# A nanobody against an ASCH domain-containing protein

The binder covers a surface formed by two separate stretches of an ASCH domain-containing protein, each part helix and part loop. All structures and binding outcomes here are computed, and none has been checked by experiment.

Target sequence: MSKAVLLSIRPNWCKMIWAGMKEVEVRKTRPTLETPFKAYIYCTGHDGWVMKSPKAGVQKMDSRVIGEFTCDKIDKLVHVGMMGSIEPPKLQIVTPDLWYKPADELLQAACLTEAEAEKYLKGGDGYGWHISDLRIYDRPRKLQELTGLRNTRFGMEPVEITRPPQSWGYVREL

Starting binder, a 113-residue nanobody (VHH): DVQLVESGGGLVQPGGSLRLSCAASESLSSIRAVAWYRQGPGEQRELVAVIGLYDATIYADSVKGRFTISRDNAKNMVYLLMSNLRPEDTAVYYCNRFHRTPWGQGTQVTVSS

Backbone model:
């Protein structure tokens, strides 16, 4: 059984992903899956967003699974302060060798200002999910075309998806 | 490695126009989003404009209505048309993949009477 992730993303951020400008999605948590893993994008809301598909004509994008990508890397984000400074701690990436580096390029790739990132994270840890091999569907899929997965003491079990996840959830790979 | 090379800078009078060019070594569809940045004397680099897939664009507030970013996929070129130039637009202008470093050589734009 191949596990994947379904991400709920608001329309304005979905448009940035679709345009190729947003290459990182920032979340408060990450799956236990090792990278790389498959992720599906559910565009939330009723924004009225349509896309002109070359093969399928005008397509409704909101309230649809609009595409998929490979998450090939996840950066852990932490807040780091300077001793003696009155400035608030700054968001930084934890490197694999346990150093810190600035998150400026990551936040730019996420199409987030520092203020937006702080409003979302509220001083807590974060995870930058890198988007690679993005595929936007010619015909966006309905949520019910995916099968959810629930972890039980007997392993992962399929479940019907009746509503989008609040942030993200496990699904069977299509 | 993708290479992006800037050109078209020069000296121009206030209120004038100038078009910068950004030549890409690969197709613009594989590059996805290209940005123009600028750095004035003693200043930090700032984002000027971005163009992505499907002609999606973003402009810094300081240049909205005056600058236009565009692309020519057949020529692998990104352009920045700068109109109604002001002395504060004087800077070295760089094009690169959006959110990437290091910068290239850049092209100098000087706005002076």
């Amino acid at each position: 059984m191949s596990k994947a992730v379904l991400l709920s993303i608001r329309p304005n951020w979905c448009k940035m992903i679709w345009a190729g400008m947003k290459e990182v999605e920032v979340r408060k948590t990450r799956p236990t899956l090792e990278t790389p893993f498959k992720a599906y994008i559910y565009c939330t809301g009723h924004d009225g967003w349509v896309m002109k598909s070359p093969k399928a004509g005008v397509q409704k994008m909101d309230s649809r699974v609009i595409g998929e990508f490979t998450c090939d890397k996840i950066d852990k984000l932490v807040h780091v302060g300077m001793m003696g400074s009155i400035e608030p701690p700054k968001l930084q990436i934890v490197t694999p060798d346990l150093w810190y580096k600035p998150a400026d390029e990551l936040l730019q790739a996420a199409c987030l200002t520092e203020a937006e990132a702080e409003k979302y994270l509220k001083g807590g840890d974060g995870y930058g999910w890198h988007i690679s091999d993005l595929r936007i569907y010619d015909r966006p899929r309905k949520l019910q075309e995916l099968t959810g997965l629930r972890n039980t003491r007997f392993g992962m079990e399929p479940v019907e998806i009746t509503r989008p996840p609040q942030s993200w959830g496990y699904v069977r790979e299509l | 490695d993708v290479q992006l090379v800037e050109s078209g800078g020069g000296l121009v009078q206030p209120g004038g126009s100038l078009r910068l060019s950004c030549a890409a070594s690969e197709s613009l569809s594989s590059i996805r989003a290209v940005a123009w940045y600028r750095q004035g004397p003693g200043e930090q680099r700032e984002l000027v404009a971005v163009i992505g897939l499907y002609d999606a664009t973003i402009y810094a507030d300081s240049v909205k209505g005056r600058f236009t970013i565009s692309r020519d996929n057949a020529k692998n070129m990104v352009y920045l048309l700068m109109s109604n130039l002001r002395p504060e637009d004087t800077a070295v202008y760089y094009c690169n993949r959006f959110h990437r470093t290091p910068w290239g050589q850049g092209t100098q734009v000087t706005v002076s009477s």

Numbering is sequential along each chain, rather than by an antibody scheme. Each variant alters the binder and is compared with the best design so far, and its changes are kept only if it does better.

## 1. L53Y and Y54S

Would the L53Y/Y54S variant hurt the binder's grip on the target?

Result: Yes, predicted binding is far weaker. In the starting CDR2, Leu53 rests on the target's Ala19 and shares a backbone hydrogen bond with it, while Tyr54 lies against the target's Trp18. The variant cannot be placed reliably, so its contacts are unknown.

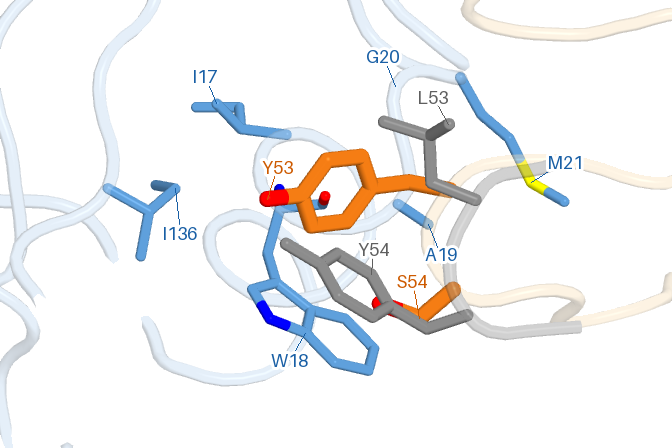
L53Y and Y54S, laid onto the earlier pose near the target's Trp18 and Ala19, with old side chains gray, new ones orange and target residues blue. In every panel, a dashed line is a polar contact in that particular model; the text follows the consensus of the predictions, so the two can differ.

## 2. I58T and F98N

If the binder carried I58T and F98N, would its binding get stronger?

Result: No, it is predicted to weaken greatly. Ile58 in CDR2 covers the target's Met16 and Met21, and Phe98 in CDR3 also meets Met21. No dependable pose emerges; smaller polar residues may leave these greasy methionines poorly covered.

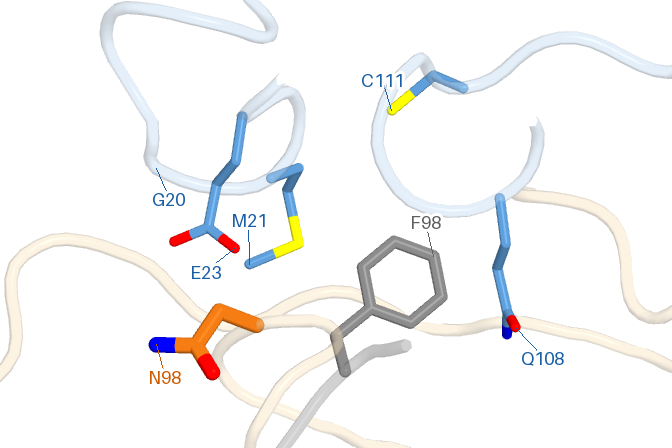
F98N near the target's Met21, Glu23 and Gln108.

## 3. F98Y and R100Y

Does the binder bind better with F98Y and R100Y?

Result: No, the prediction is worse, and the pose is uncertain. Tyrosine adds a hydroxyl to the ring that sits on the target's Met21. At CDR3 position 100, it removes the charge that pairs with the target's Glu23. Either could be costly.

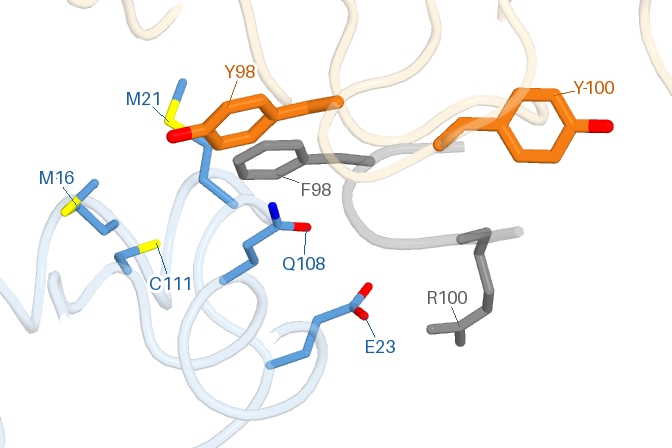
F98Y and R100Y near the target's Met21, Glu23 and Gln108.

## 4. R32K and A56V

Would the R32K/A56V variant be preferred for engaging the target?

Result: Yes, it is predicted to bind far better and becomes the best design so far. In CDR1, Lys32 stays against the target's Gly20 but gives up arginine's salt bridge to Glu23. In CDR2, Val56 presses on the target's Ala19 and Met21, which alanine only grazes, and the binder's Tyr54 now reaches Ala19 too. Fuller nonpolar packing is a plausible cause, though the two changes are not separated.

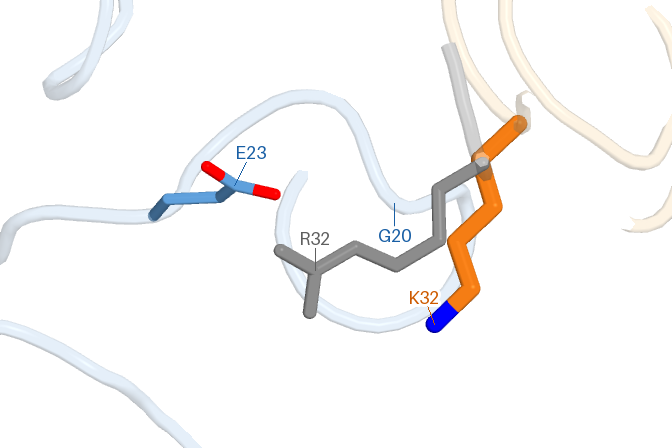
R32K beside the target's Gly20 and Glu23.

## 5. I58R and F98H

Do I58R and F98H compromise binding?

Result: No, they are a predicted improvement and are carried forward alongside R32K and A56V. Arg58 gives up isoleucine's contact with the target's Met21 but lies along Met16 and Cys111, hydrogen-bonds to the Cys111 backbone and forms a salt bridge with Glu116. His98 replaces phenylalanine's packing on the target's Met21 and Gln108 with hydrogen bonds to both backbones. The binder's Val56 also gains the target's Trp18. Both new side chains find polar partners, which probably helps.

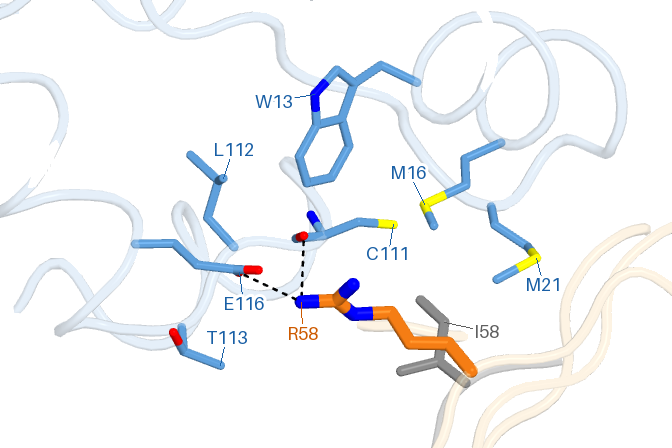
I58R among the target's Met16, Cys111 and Glu116.

## 6. L53G and R58Q

Would L53G with R58Q loosen the binder's hold?

Result: Yes, modelled binding falls sharply. Gly53 keeps the backbone hydrogen bond to the target's Ala19, but neither it nor Tyr54 packs there any longer. Gln58, shorter and neutral, loses arginine's bonds to the target's Cys111 and Glu116 and only brushes the surface.

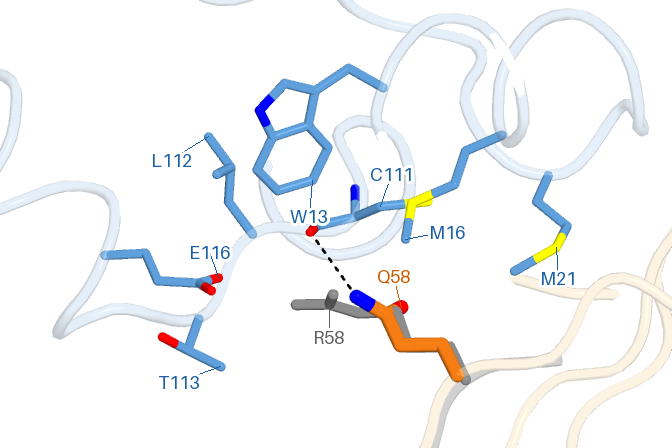
R58Q near the target's Met16, Cys111 and Glu116.

## 7. V56A and R58N

With V56A and R58N, would binding get stronger?

Result: No, it is expected to be much weaker. Ala56 retains the target's Met21 but loses Trp18 and Ala19. Asn58 seems too short for arginine's partners and scarcely meets Met21. The salt bridge from the binder's Arg100 to the target's Glu23 also disappears.

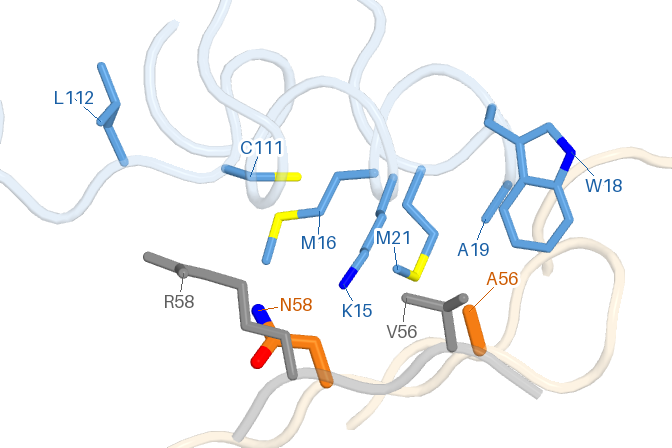
V56A and R58N near the target's Trp18, Ala19, Met21 and Cys111.

## 8. K32N and V50W

Does the binder engage the target better with K32N and V50W?

Result: No, far worse in the prediction. Asn32 settles against the target's Gly20, which Lys32 by now touches only lightly. In CDR2, Trp50 meets the target's Met21 as valine does, but the binder shifts position, perhaps to make room for the bulky indole.

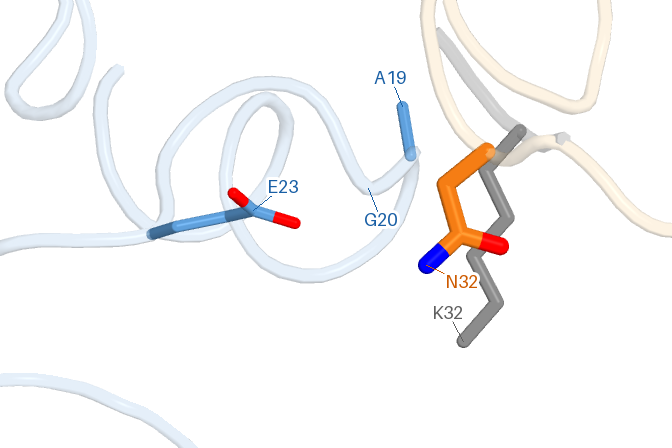
K32N near the target's Ala19, Gly20 and Glu23.

## 9. Y54R and H98V

Would the Y54R/H98V variant be preferred over the best design so far?

Result: No, the existing design is predicted to bind far better. Arg54 stays on the target's Trp18 and adds a hydrogen bond to its backbone, but loses Ala19. Val98 has no polar group to replace histidine's bonds to the target's Met21 and Gln108, and makes only faint contact with Met21.

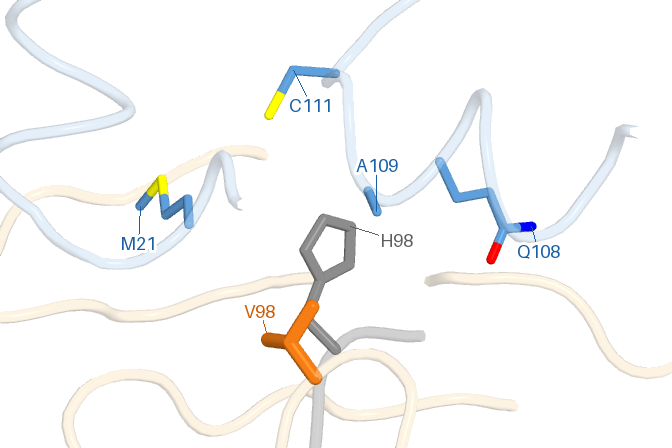
H98V near the target's Met21 and Gln108.

## 10. I51V and G52L

Do I51V and G52L compromise binding?

Result: Yes, severely, according to the prediction. Both original CDR2 residues only skim the target. Val51 makes no steady contact, while Leu52 meets the target's Lys15 and Met16 in a shifted pose. The binder's Lys32 and Arg45 find new contacts, but Leu53 and Tyr54 lose their hold on the target's Ala19. Glycine's small size may be what lets this loop sit close.

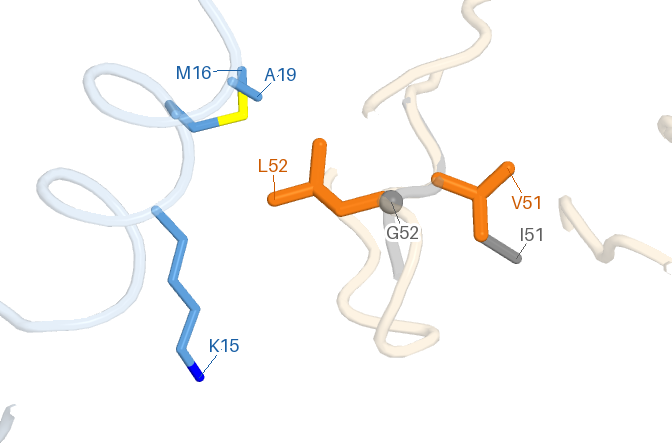
I51V and G52L near the target's Lys15, Met16 and Ala19, with the old binder laid onto the new pose.

## 11. Y54L and V56A

Would the Y54L/V56A variant hurt the binder's grip?

Result: Yes, predicted binding drops steeply, with no trustworthy pose. Tyr54 and Val56 together cover the target's Trp18 and Ala19, and Val56 also reaches Met21. Shrinking both may leave too little nonpolar surface to seat CDR2.

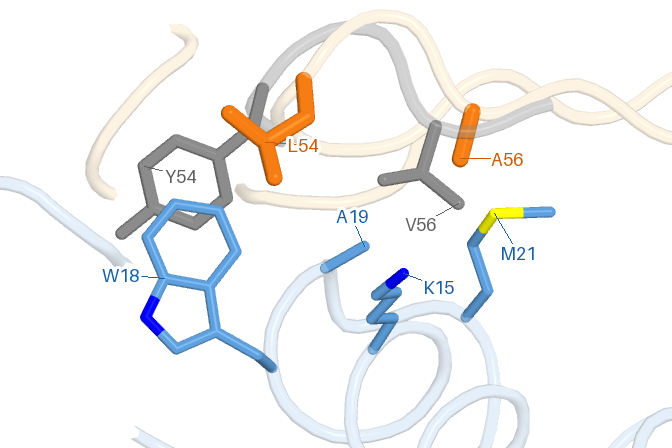
Y54L and V56A near the target's Trp18, Ala19 and Met21.

## 12. L53V and H99K

If the binder carried L53V and H99K, would it bind more strongly?

Result: No, it is predicted to bind far more weakly. Val53 keeps leucine's contacts with the target's Ala19, although Tyr54 loses that residue. In CDR3, Lys99 stays on the target's Ala109 and turns histidine's hydrogen bond with Glu23 into a salt bridge. The binder's Arg100 loses its own bridge to Glu23, so the two positive charges may be competing for one partner.

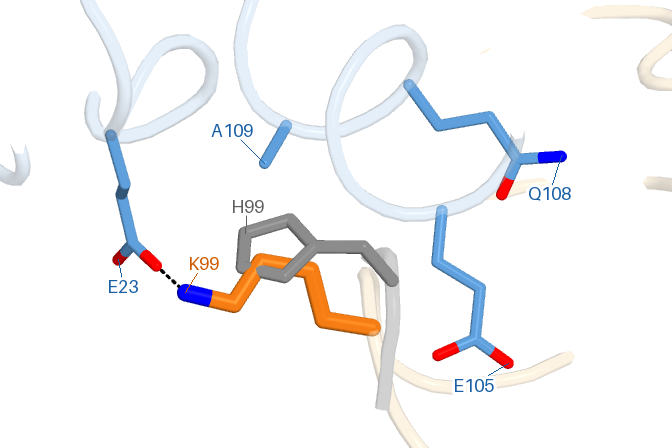
H99K near the target's Glu23 and Ala109.

## 13. R58F and H98L

Does the binder bind better with R58F and H98L?

Result: No, computed binding is far worse. Phe58 hardly engages the target's Met16 and Met21, while Leu98 does rest on Met21. Neither side chain can make its predecessor's polar bonds, and the binder's His99 loses its hydrogen bond to the target's Glu23. Nonpolar bulk appears a poor substitute for this network.

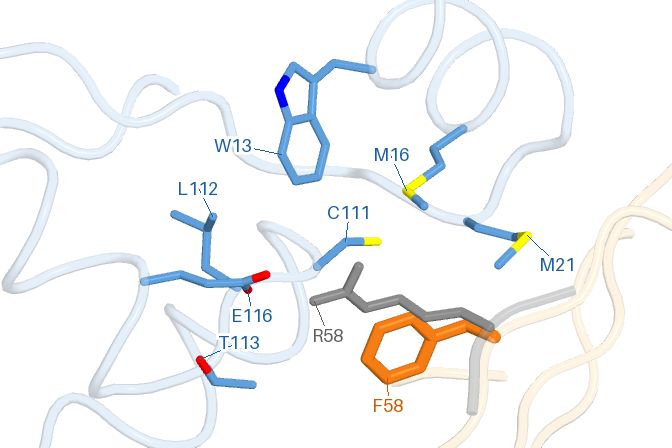
R58F near the target's Met16, Met21, Cys111 and Glu116.

## 14. V50F and H99N

Would the V50F/H99N variant be preferred for engaging the target?

Result: No, the two designs are predicted to bind about equally, so the changes are not kept. Phe50 adds the target's Cys111 to valine's contact with Met21. Asn99 leaves the target's Glu23 and Ala109 for Gln108, which the binder's framework Tyr37 also packs against. His98 gains contact with Glu23 but loses its bond to Gln108. Gains and losses may cancel.

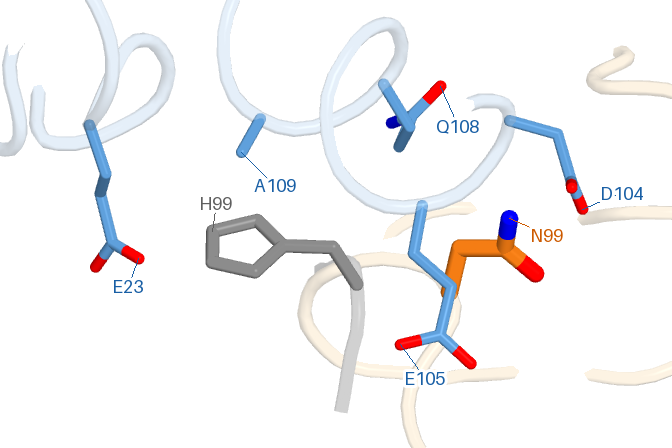
H99N near the target's Glu23, Gln108 and Ala109.

## 15. K32R and L53E

Do K32R and L53E compromise binding?

Result: Yes, predicted binding is weaker. Arg32 packs on the target's Gly20 and hydrogen-bonds to the Trp18 backbone, without regaining its original salt bridge. Glu53 preserves both of leucine's contacts with the target's Ala19. The contacts do not explain the decline, though an unpaired charge beside alanine could be unfavorable.

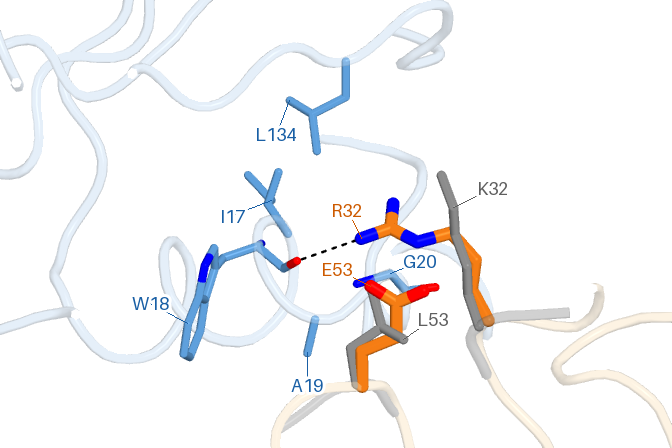
K32R and L53E near the target's Trp18, Ala19 and Gly20.

## 16. R58I and T101S

Would R58I with T101S weaken the binder's hold?

Result: Yes, modelled binding is worse. Ile58 packs against the target's Met16, Met21 and Cys111, but cannot bond to the Cys111 backbone or Glu116. CDR3 position 101 only grazes the target's Glu105 as either threonine or serine, so arginine's lost polar bonds are the likelier cause.

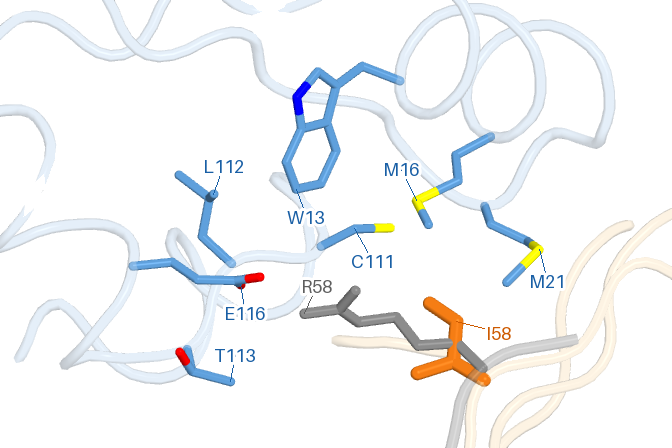
R58I among the target's Met16, Met21, Cys111 and Glu116.

## 17. A33Q and H99I

With A33Q and H99I, would binding get stronger?

Result: No, it is predicted to weaken. In CDR1, Gln33 meets the target's Met21 as alanine does. Ile99 moves from the target's Glu23 and Ala109 to Glu105 and Gln108. The binder also loses both His98 hydrogen bonds and the Arg100 salt bridge, suggesting that these CDR3 contacts depend on one another.

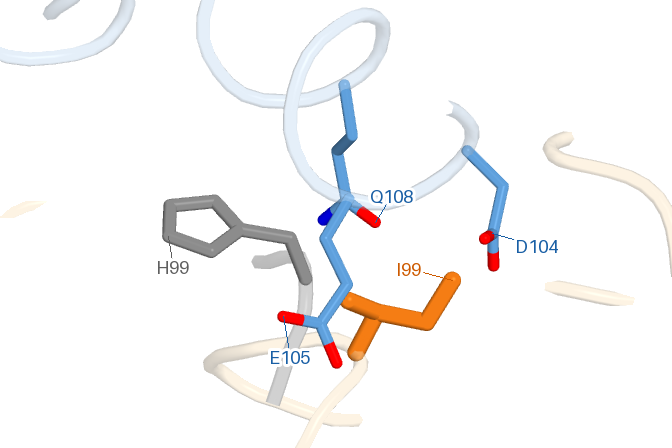
H99I near the target's Glu105 and Gln108, with the old binder laid onto the new pose.

## What this target wants from a binder

The best design overall is variant 5, carrying R32K, A56V, I58R and F98H. It is predicted to bind far better than the start, with a confidently modelled interface.

Its sequence: DVQLVESGGGLVQPGGSLRLSCAASESLSSIKAVAWYRQGPGEQRELVAVIGLYDVTRYADSVKGRFTISRDNAKNMVYLLMSNLRPEDTAVYYCNRHHRTPWGQGTQVTVSS

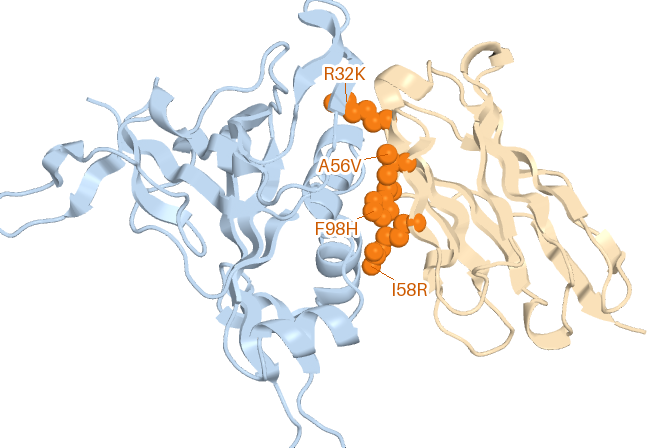
The whole final complex, with the target pale blue, the binder pale orange and side chains that differ from the start as orange spheres.

The predictions favor close nonpolar cover over the target's Trp18, Ala19 and Met21. The binder's Leu53, Tyr54 and Val56 supply much of it, with Ala33 and Val50 also on Met21 and the Leu53 backbone bonded to Ala19.

Around this patch, they favor polar side chains that reach specific partners. The binder's long, positive Arg58 spans the target's Met16, Cys111 and Glu116, and His98 bonds to the backbones of Met21 and Gln108. The binder's His99 and Arg100 share the target's Glu23, while Tyr37 hydrogen-bonds to Gln108.

The predictions disfavor variants that shrink positions 53, 54 or 56, put leucine at 52 or tryptophan at 50, replace Arg58 with a neutral residue, make 98 aliphatic, or add lysine beside Arg100. Phe50 with Asn99 appears tolerated. Because every variant carries two changes, each single-position preference remains an inference.